Scientist: Where do we start, and against what?

Colleague: With a nanobody aimed at an S1 motif domain-containing protein from Streptomyces; S1 domains are best known for binding RNA. These are the two chains, each numbered straight through from its first residue, so the nanobody numbers follow no antibody scheme.

Target: MNEGHWERLKSRYPVGARVTGRVKVAFQHGVFLEVDGDPEARVFVDLLSYNPGGTSAGGGLPGVGELVTGVVADRVDRDRQLRVRVGPPWRSSE
Starting nanobody: QVQLQESGGGLVQAGGSLRLSCAASGSITSNDSMGWYRQAPGKQREFVAISYKETLYYAGSVKGRFTISRDNAKNTVYLQMNSLEPEDTAVYYCNVGKNYRMYWGQGTQVTVSA

The two are predicted to dock like this:
């Protein structure tokens, strides 16, 4: 993904924007989502950002093929990557 | 449907190196993921490395020692394993993600002796 494409992606998805995508890649540290209309977009949900139940109990990541809805938490220029959070942030045992 | 064939496993002394290969049936593009997992006796299968588009990820325990690479023209992914330790002993599985499905090989045994 080139710089112009990245700038347009950031404009389309400000922090707080809702994102829905289908899990294309899943591994120990997170999942990549494919979002409609932009197959080159790098949309990542890391393990600690995936808390759909709000329990902080650490359920498993979604599987390949699942639809995921979350919000843009960060737009990381170095990686040209949208970071998406599902549910509330994880908290330490308190 | 994708079929996977691993090769390159074997017995090696600690500190040694091995190179694993996995050939996939059918066409593999940069939009498909290719990776490696491993399972040691009595443990759950764990992530080792993945290649997806321009991005490579490694498990912390192998970063700096293992290198994943791929040759899309040959539909093949490689795992170069250096500075092997006995804790790396496991069955290594090739994995391909294509069309929202995951495909697995039968595995190749890697045994690292002290």
């Amino acid at each position: 993904m080139n710089e112009g494409h990245w700038e347009r992606l950031k404009s389309r998805y400000p922090v707080g924007a809702r994102v829905t995508g289908r899990v294309k890649v899943a591994f120990q540290h997170g999942v990549f989502l494919e979002v409609d209309g932009d197959p080159e977009a790098r949309v990542f949900v890391d393990l600690l950002s995936y808390n759909p139940g709000g329990t902080s109990a650490g359920g498993g990541l979604p599987g390949v093929g699942e639809l995921v809805t979350g919000v843009v938490a960060d737009r990381v220029d170095r990686d040209r990557q949208l970071r998406v959070r599902v549910g509330p942030p994880w908290r330490s045992s308190e | 449907q994708v079929q996977l064939q691993e090769s390159g496993g074997g017995l090696v002394q600690a500190g040694g190196s091995l190179r694993l290969s996995c050939a996939a049936s059918g066409s593999i593009t940069s939009n498909d993921s290719m990776g490696w997992y491993r399972q040691a006796p009595g443990k759950q299968r764990e992530f080792v490395a993945i290649s997806y588009k321009e991005t490579l990820y490694y498990a912390g325990s192998v970063k700096g020692r293992f290198t994943i690479s791929r040759d899309n023209a040959k539909n093949t992914v490689y795992l170069q394993m250096n500075s092997l330790e006995p804790e790396d002993t496991a069955v290594y599985y090739c994995n391909v993600g294509k069309n929202y499905r995951m495909y697995w090989g039968q595995g190749t045994q890697v045994t690292v002796s002290a």

Scientist: How does the starting design sit?

Colleague: In the model, CDR2 does much of the work. Its I50, Y52 and Y57 lie against a greasy, partly charged patch of target strands: K24, V25, F27 and F32. At its tip, the K53 side chain hydrogen-bonds to the backbone of target P39, and T55 hydrogen-bonds to target R42. From CDR1, S33 touches V25. From CDR3, Y100 covers R22, V23, K24, E34 and G65 and hydrogen-bonds to E34, while M102 meets V64. Framework residue F47 rests on F27, Q28 and H29.

Scientist: How solid is that?

Colleague: It is all computed. The structures, and every verdict on binding, come from a model's own judgement of the interface; nothing here is measured.

Scientist: Trial 1 is T55S, in CDR2. Give me a call: keep, cut, or indifferent?

Colleague: Cut; predicted binding worsens, so the template stays as it is. T55 hydrogen-bonds to target R42. Serine keeps the hydroxyl and loses only a methyl group, and its modelled position is too uncertain to read. The contacts don't explain the loss.

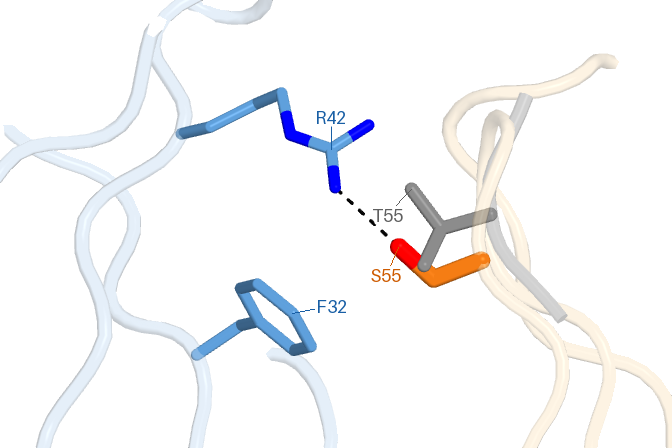
Close-up of T55S, with the old side chain in gray, the new one in orange, and target residues F32 and R42 in blue. Here and below, any dashes link polar atoms that lie close in one sampled model; only those that persist from model to model count as bonds in the text.

Scientist: Trial 2 is Y52G, also in CDR2. Would you expect it to help the binder engage the target?

Colleague: No, it is predicted to hinder engagement, and the template is unchanged. Y52 lies against target K24, V25 and F32. Glycine has no side chain to cover them, which probably accounts for the drop, though the variant's own pose isn't reliable.

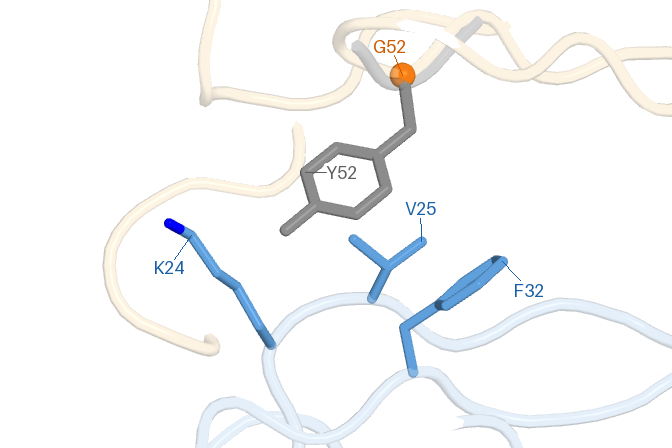
Close-up of Y52G, laid onto the earlier design's pose, with target residues K24, V25 and F32.

Scientist: Trial 3 moves to CDR3 with Y100E. Does it favour or disfavour binding?

Colleague: The prediction is that it disfavours binding, so the mutation is dropped. Y100 spreads over target R22, V23, K24, E34 and G65 and hydrogen-bonds to E34. Glutamate gives up the aromatic ring and brings a negative charge near E34's own. The likely cost is that lost ring, even with R22 and K24 close by, but the model doesn't place the new side chain with confidence.

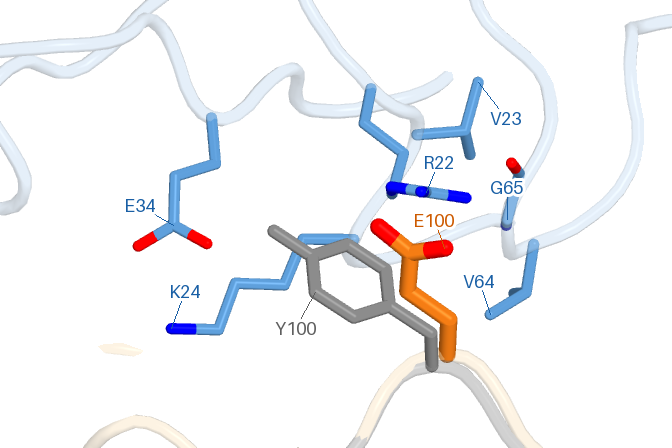
Close-up of Y100E, laid onto the earlier design's pose, with target residues R22, V23, K24, E34, V64 and G65.

Scientist: Trial 4 tries Y100V at the same spot. Up, down, or flat?

Colleague: Down, by the model's estimate, and the template holds. Valine avoids the charge problem but is small and has no hydroxyl, so it can offer neither the tyrosine's broad cover nor its hydrogen bond to target E34. That is an inference, since valine's contacts can't be read reliably.

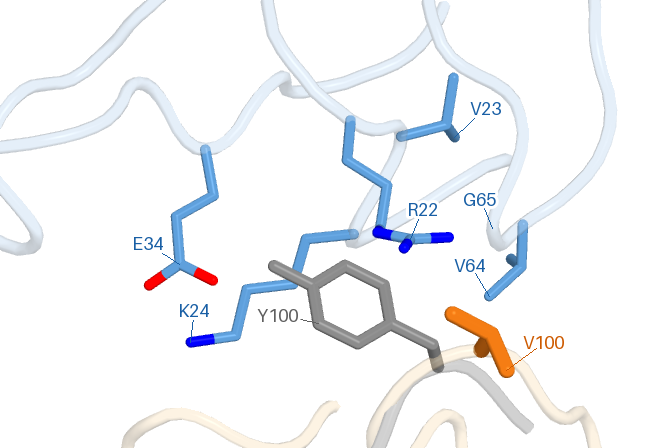
Close-up of Y100V, laid onto the earlier design's pose, with target residues R22, V23, K24, E34, V64 and G65.

Scientist: Trial 5 is Y58V, at the far end of CDR2. Keep, cut, or indifferent?

Colleague: Cut; the model expects weaker binding, and Y58 stays. The contacts say little about why. Y58 only grazes target H29, and valine's placement is unclear, so I would leave the cause open.

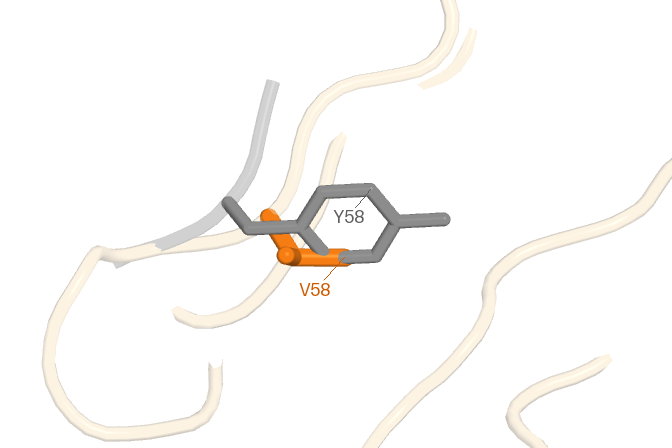
Close-up of Y58V, laid onto the earlier design's pose, with no target residue close enough to be drawn.

Scientist: Trial 6 is Y100K. Would you expect it to help?

Colleague: No, it is predicted to hinder engagement, and the template keeps its tyrosine. Lysine could in principle pair with target E34, but it also brings positive charge beside R22 and K24. Glutamate, valine and lysine all lose here, and what they share is the missing aromatic ring. That seems the simplest reading, with lysine's pose uncertain.

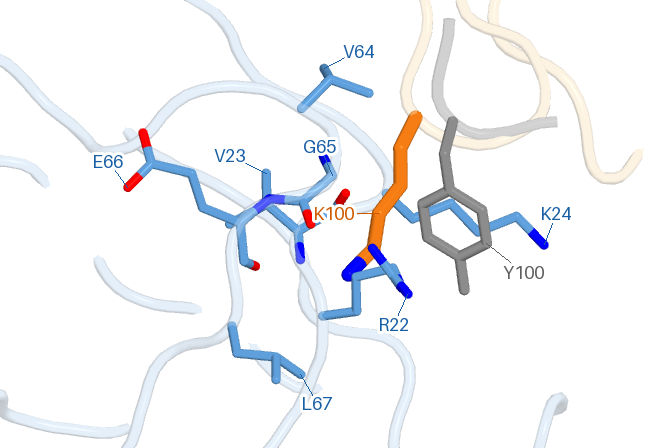
Close-up of Y100K, laid onto the earlier design's pose, with target residues R22, V23, K24, V64, G65, E66 and L67.

Scientist: Trial 7 returns to CDR2 with Y52L. Does it favour or disfavour binding?

Colleague: It disfavours binding, according to the prediction, so Y52 remains. Leucine is greasy enough for target V25 and F32, yet it loses as glycine does. Neither has an aromatic ring to set against K24 and F32, which may be what matters. Leucine's modelled pose is not dependable.

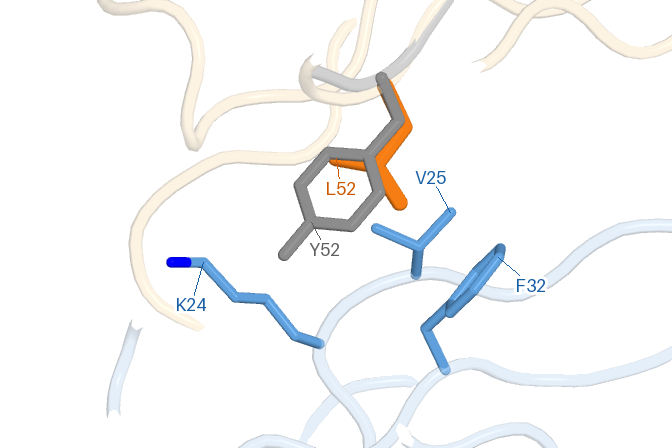
Close-up of Y52L, laid onto the earlier design's pose, with target residues K24, V25 and F32.

Scientist: Trial 8 is S33I, in CDR1. Up, down, or flat?

Colleague: Down, as modelled, and the template is still the starting design. S33 sits against target V25, where a greasier residue might look welcome. Isoleucine is much bulkier than serine, though, and the space may not suit it. With no trustworthy pose, that is only a guess.

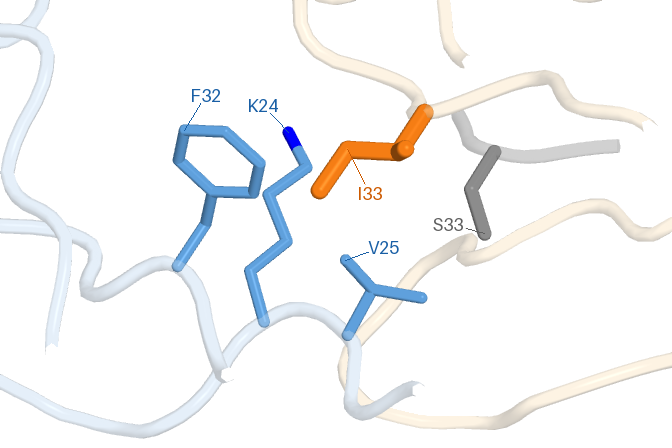
Close-up of S33I, with target residues K24, V25 and F32.

Scientist: Trial 9 is Y57W, in CDR2. Keep, cut, or indifferent?

Colleague: Keep; predicted binding improves, and W57 enters the template. Y57 lies against target F27 and F32. W57 holds on to F27, lets go of F32, and reaches H29 and F44. Neighbouring T55 now picks up F32. A larger aromatic surface plausibly suits this ring-rich patch.

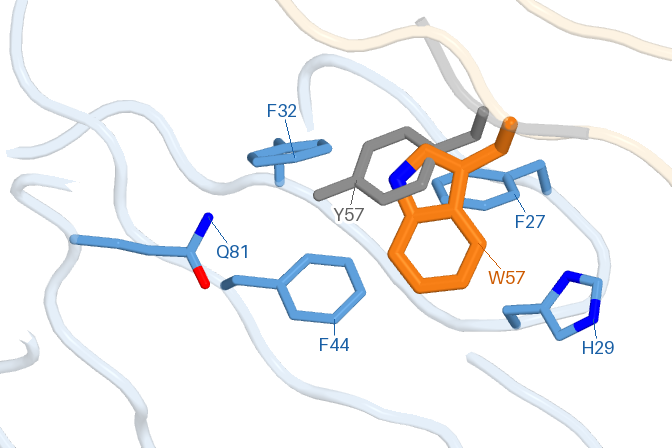
Close-up of Y57W, with target residues F27, H29, F32, F44 and Q81.

Scientist: Trial 10 puts T55S onto the W57 template. Would you expect it to help here?

Colleague: Yes, it is predicted to help, and S55 is carried forward. T55 touches target F32 and hydrogen-bonds to R42; S55 makes only light contact with F32, R42 and Q81. Those contacts look weaker, so they don't explain the gain. The same mutation loses with Y57 in place, which suggests that its value depends on its surroundings.

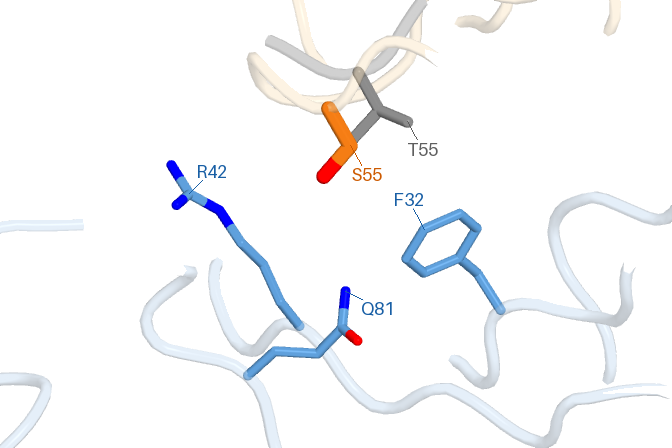
Close-up of T55S on the W57 template, with target residues F32, R42 and Q81.

Scientist: Trial 11 is K53F, at the tip of CDR2. Does it favour or disfavour binding?

Colleague: It favours binding, and the predicted gain is large, so F53 joins the template. The K53 side chain hydrogen-bonds to the backbone of target P39, while its own backbone hydrogen-bonds to R42. F53 trades these for packing against E40 and R42. An aromatic ring beside a positively charged arginine is often favourable, which may be part of it. Elsewhere, N31 gains a hydrogen bond to K24 and Y100 packs against E34.

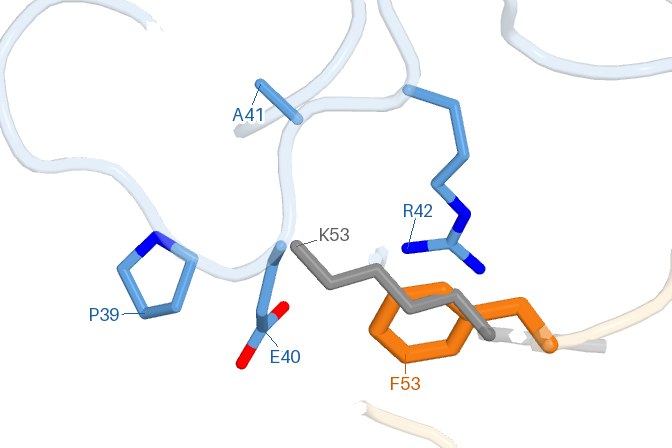
Close-up of K53F, with target residues P39, E40, A41 and R42.

Scientist: Trial 12 is N31F, in CDR1. Up, down, or flat?

Colleague: Down, and by a wide margin in the prediction; N31 stays. It hydrogen-bonds to target K24, and phenylalanine's side chain has no polar group to do the same. That probably contributes, though F31 has no reliable modelled position.

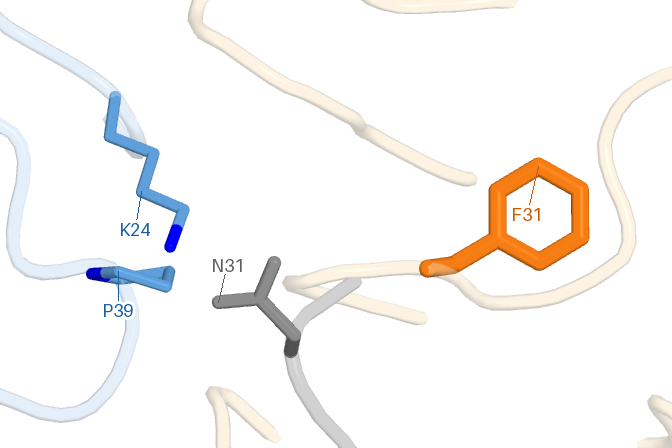
Close-up of N31F, laid onto the earlier design's pose, with target residues K24 and P39.

Scientist: Trial 13 tries Y100V on the current template. Keep, cut, or indifferent?

Colleague: Cut; predicted binding worsens greatly, more than for this mutation on the starting design. Y100 now covers target R22, V23, K24, E34 and V64 and still hydrogen-bonds to E34. Valine again lacks both the ring and the hydroxyl, a likely reason for the loss. Its pose is unclear, and nothing in the contacts says why the drop is bigger.

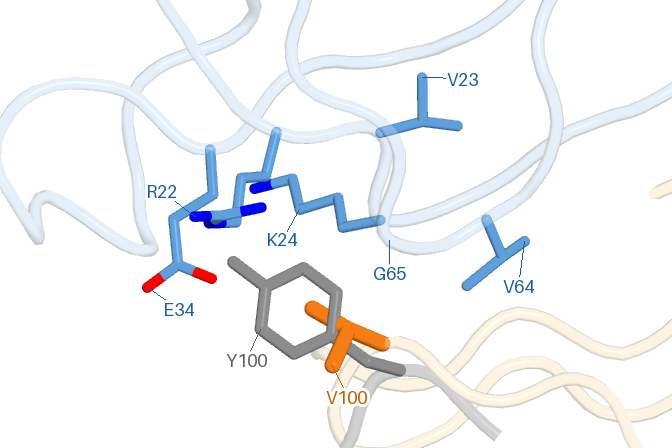
Close-up of Y100V on the template with F53, S55 and W57, with target residues R22, V23, K24, E34, V64 and G65.

Scientist: Trial 14 is Y100D. Would you expect it to help?

Colleague: No, it is predicted to hinder engagement badly, and Y100 stays. Aspartate is small and negatively charged, so it loses the ring and probably sits poorly near target E34. The nearby positive charges of R22 and K24 don't appear to rescue it, although its placement is uncertain.

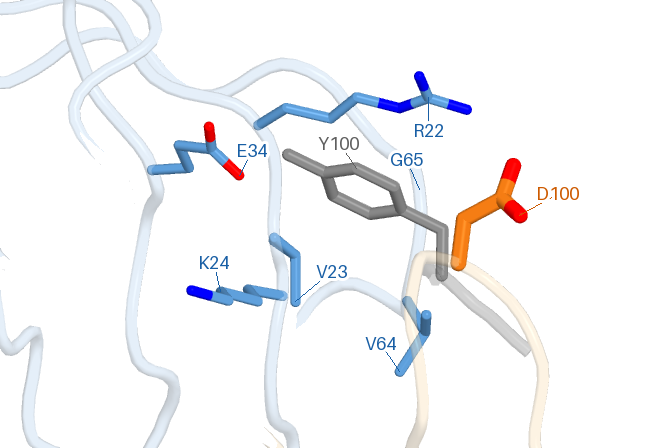
Close-up of Y100D, laid onto the earlier design's pose, with target residues R22, V23, K24, E34, V64 and G65.

Scientist: Trial 15 is M102L, in CDR3. Does it favour or disfavour binding?

Colleague: It strongly disfavours binding in the prediction, so M102 is retained. M102 packs against target V64. Leucine is also greasy and similar in size, so the contacts give no clear reason for so large a loss, and the model is unsure where leucine goes.

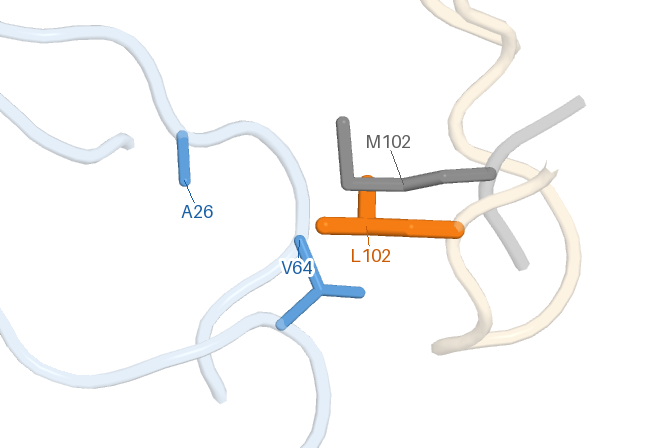
Close-up of M102L, with target residues A26 and V64.

Scientist: Trial 16 is I50A, in CDR2. Up, down, or flat?

Colleague: Down, with a large predicted loss, and the template keeps I50. It packs against target F27. Alanine is greasy but much smaller, so it probably leaves that ring poorly covered, though its own pose can't be trusted.

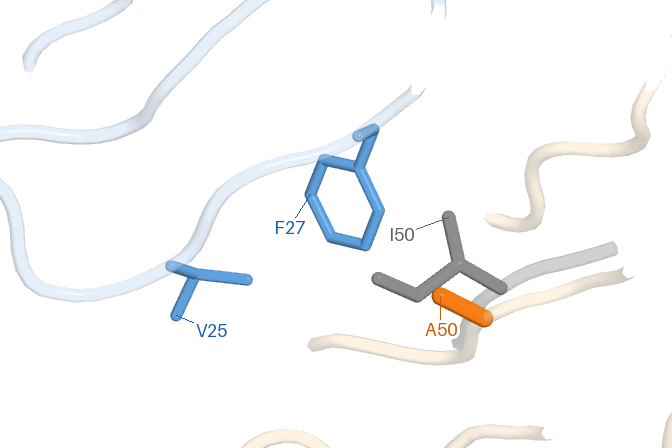
Close-up of I50A, with target residues V25 and F27.

Scientist: So which design comes out best?

Colleague: The one carrying K53F/T55S/Y57W, predicted to bind far better than the start, with moderate confidence in its interface.

Final nanobody: QVQLQESGGGLVQAGGSLRLSCAASGSITSNDSMGWYRQAPGKQREFVAISYFESLWYAGSVKGRFTISRDNAKNTVYLQMNSLEPEDTAVYYCNVGKNYRMYWGQGTQVTVSA

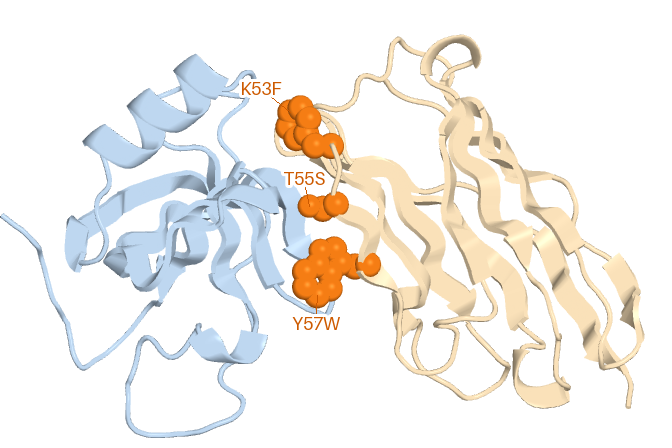
The whole final complex, with the target in pale blue, the binder in pale orange, and the side chains that differ from the start as orange spheres.

Scientist: What does this target want from a binder?

Colleague: The predictions favour aromatic side chains across CDR2. Position 57 does better with tryptophan than tyrosine, over target F27, H29 and F44. Position 52 should stay tyrosine, against K24, V25 and F32; glycine and leucine both lose. Phenylalanine at 53, beside E40 and R42, goes with the largest gain. Position 50 needs more bulk than alanine to cover F27.

In CDR3, keep Y100 over R22, V23, K24 and E34: valine, lysine and both acids all fail there. Keep M102 against V64 too, even though the reason is unclear.

In CDR1, the predictions favour small, polar S33 by V25 and polar N31 by K24, and count against a bulky greasy residue at either.

Serine at 55 needs more caution. It loses beside Y57 and gains beside W57, so test it in context. In the final model it hydrogen-bonds to Q81, while its neighbour E54 forms a salt bridge with R42. E54 and F47 are never varied, so their importance is only suggested by their contacts.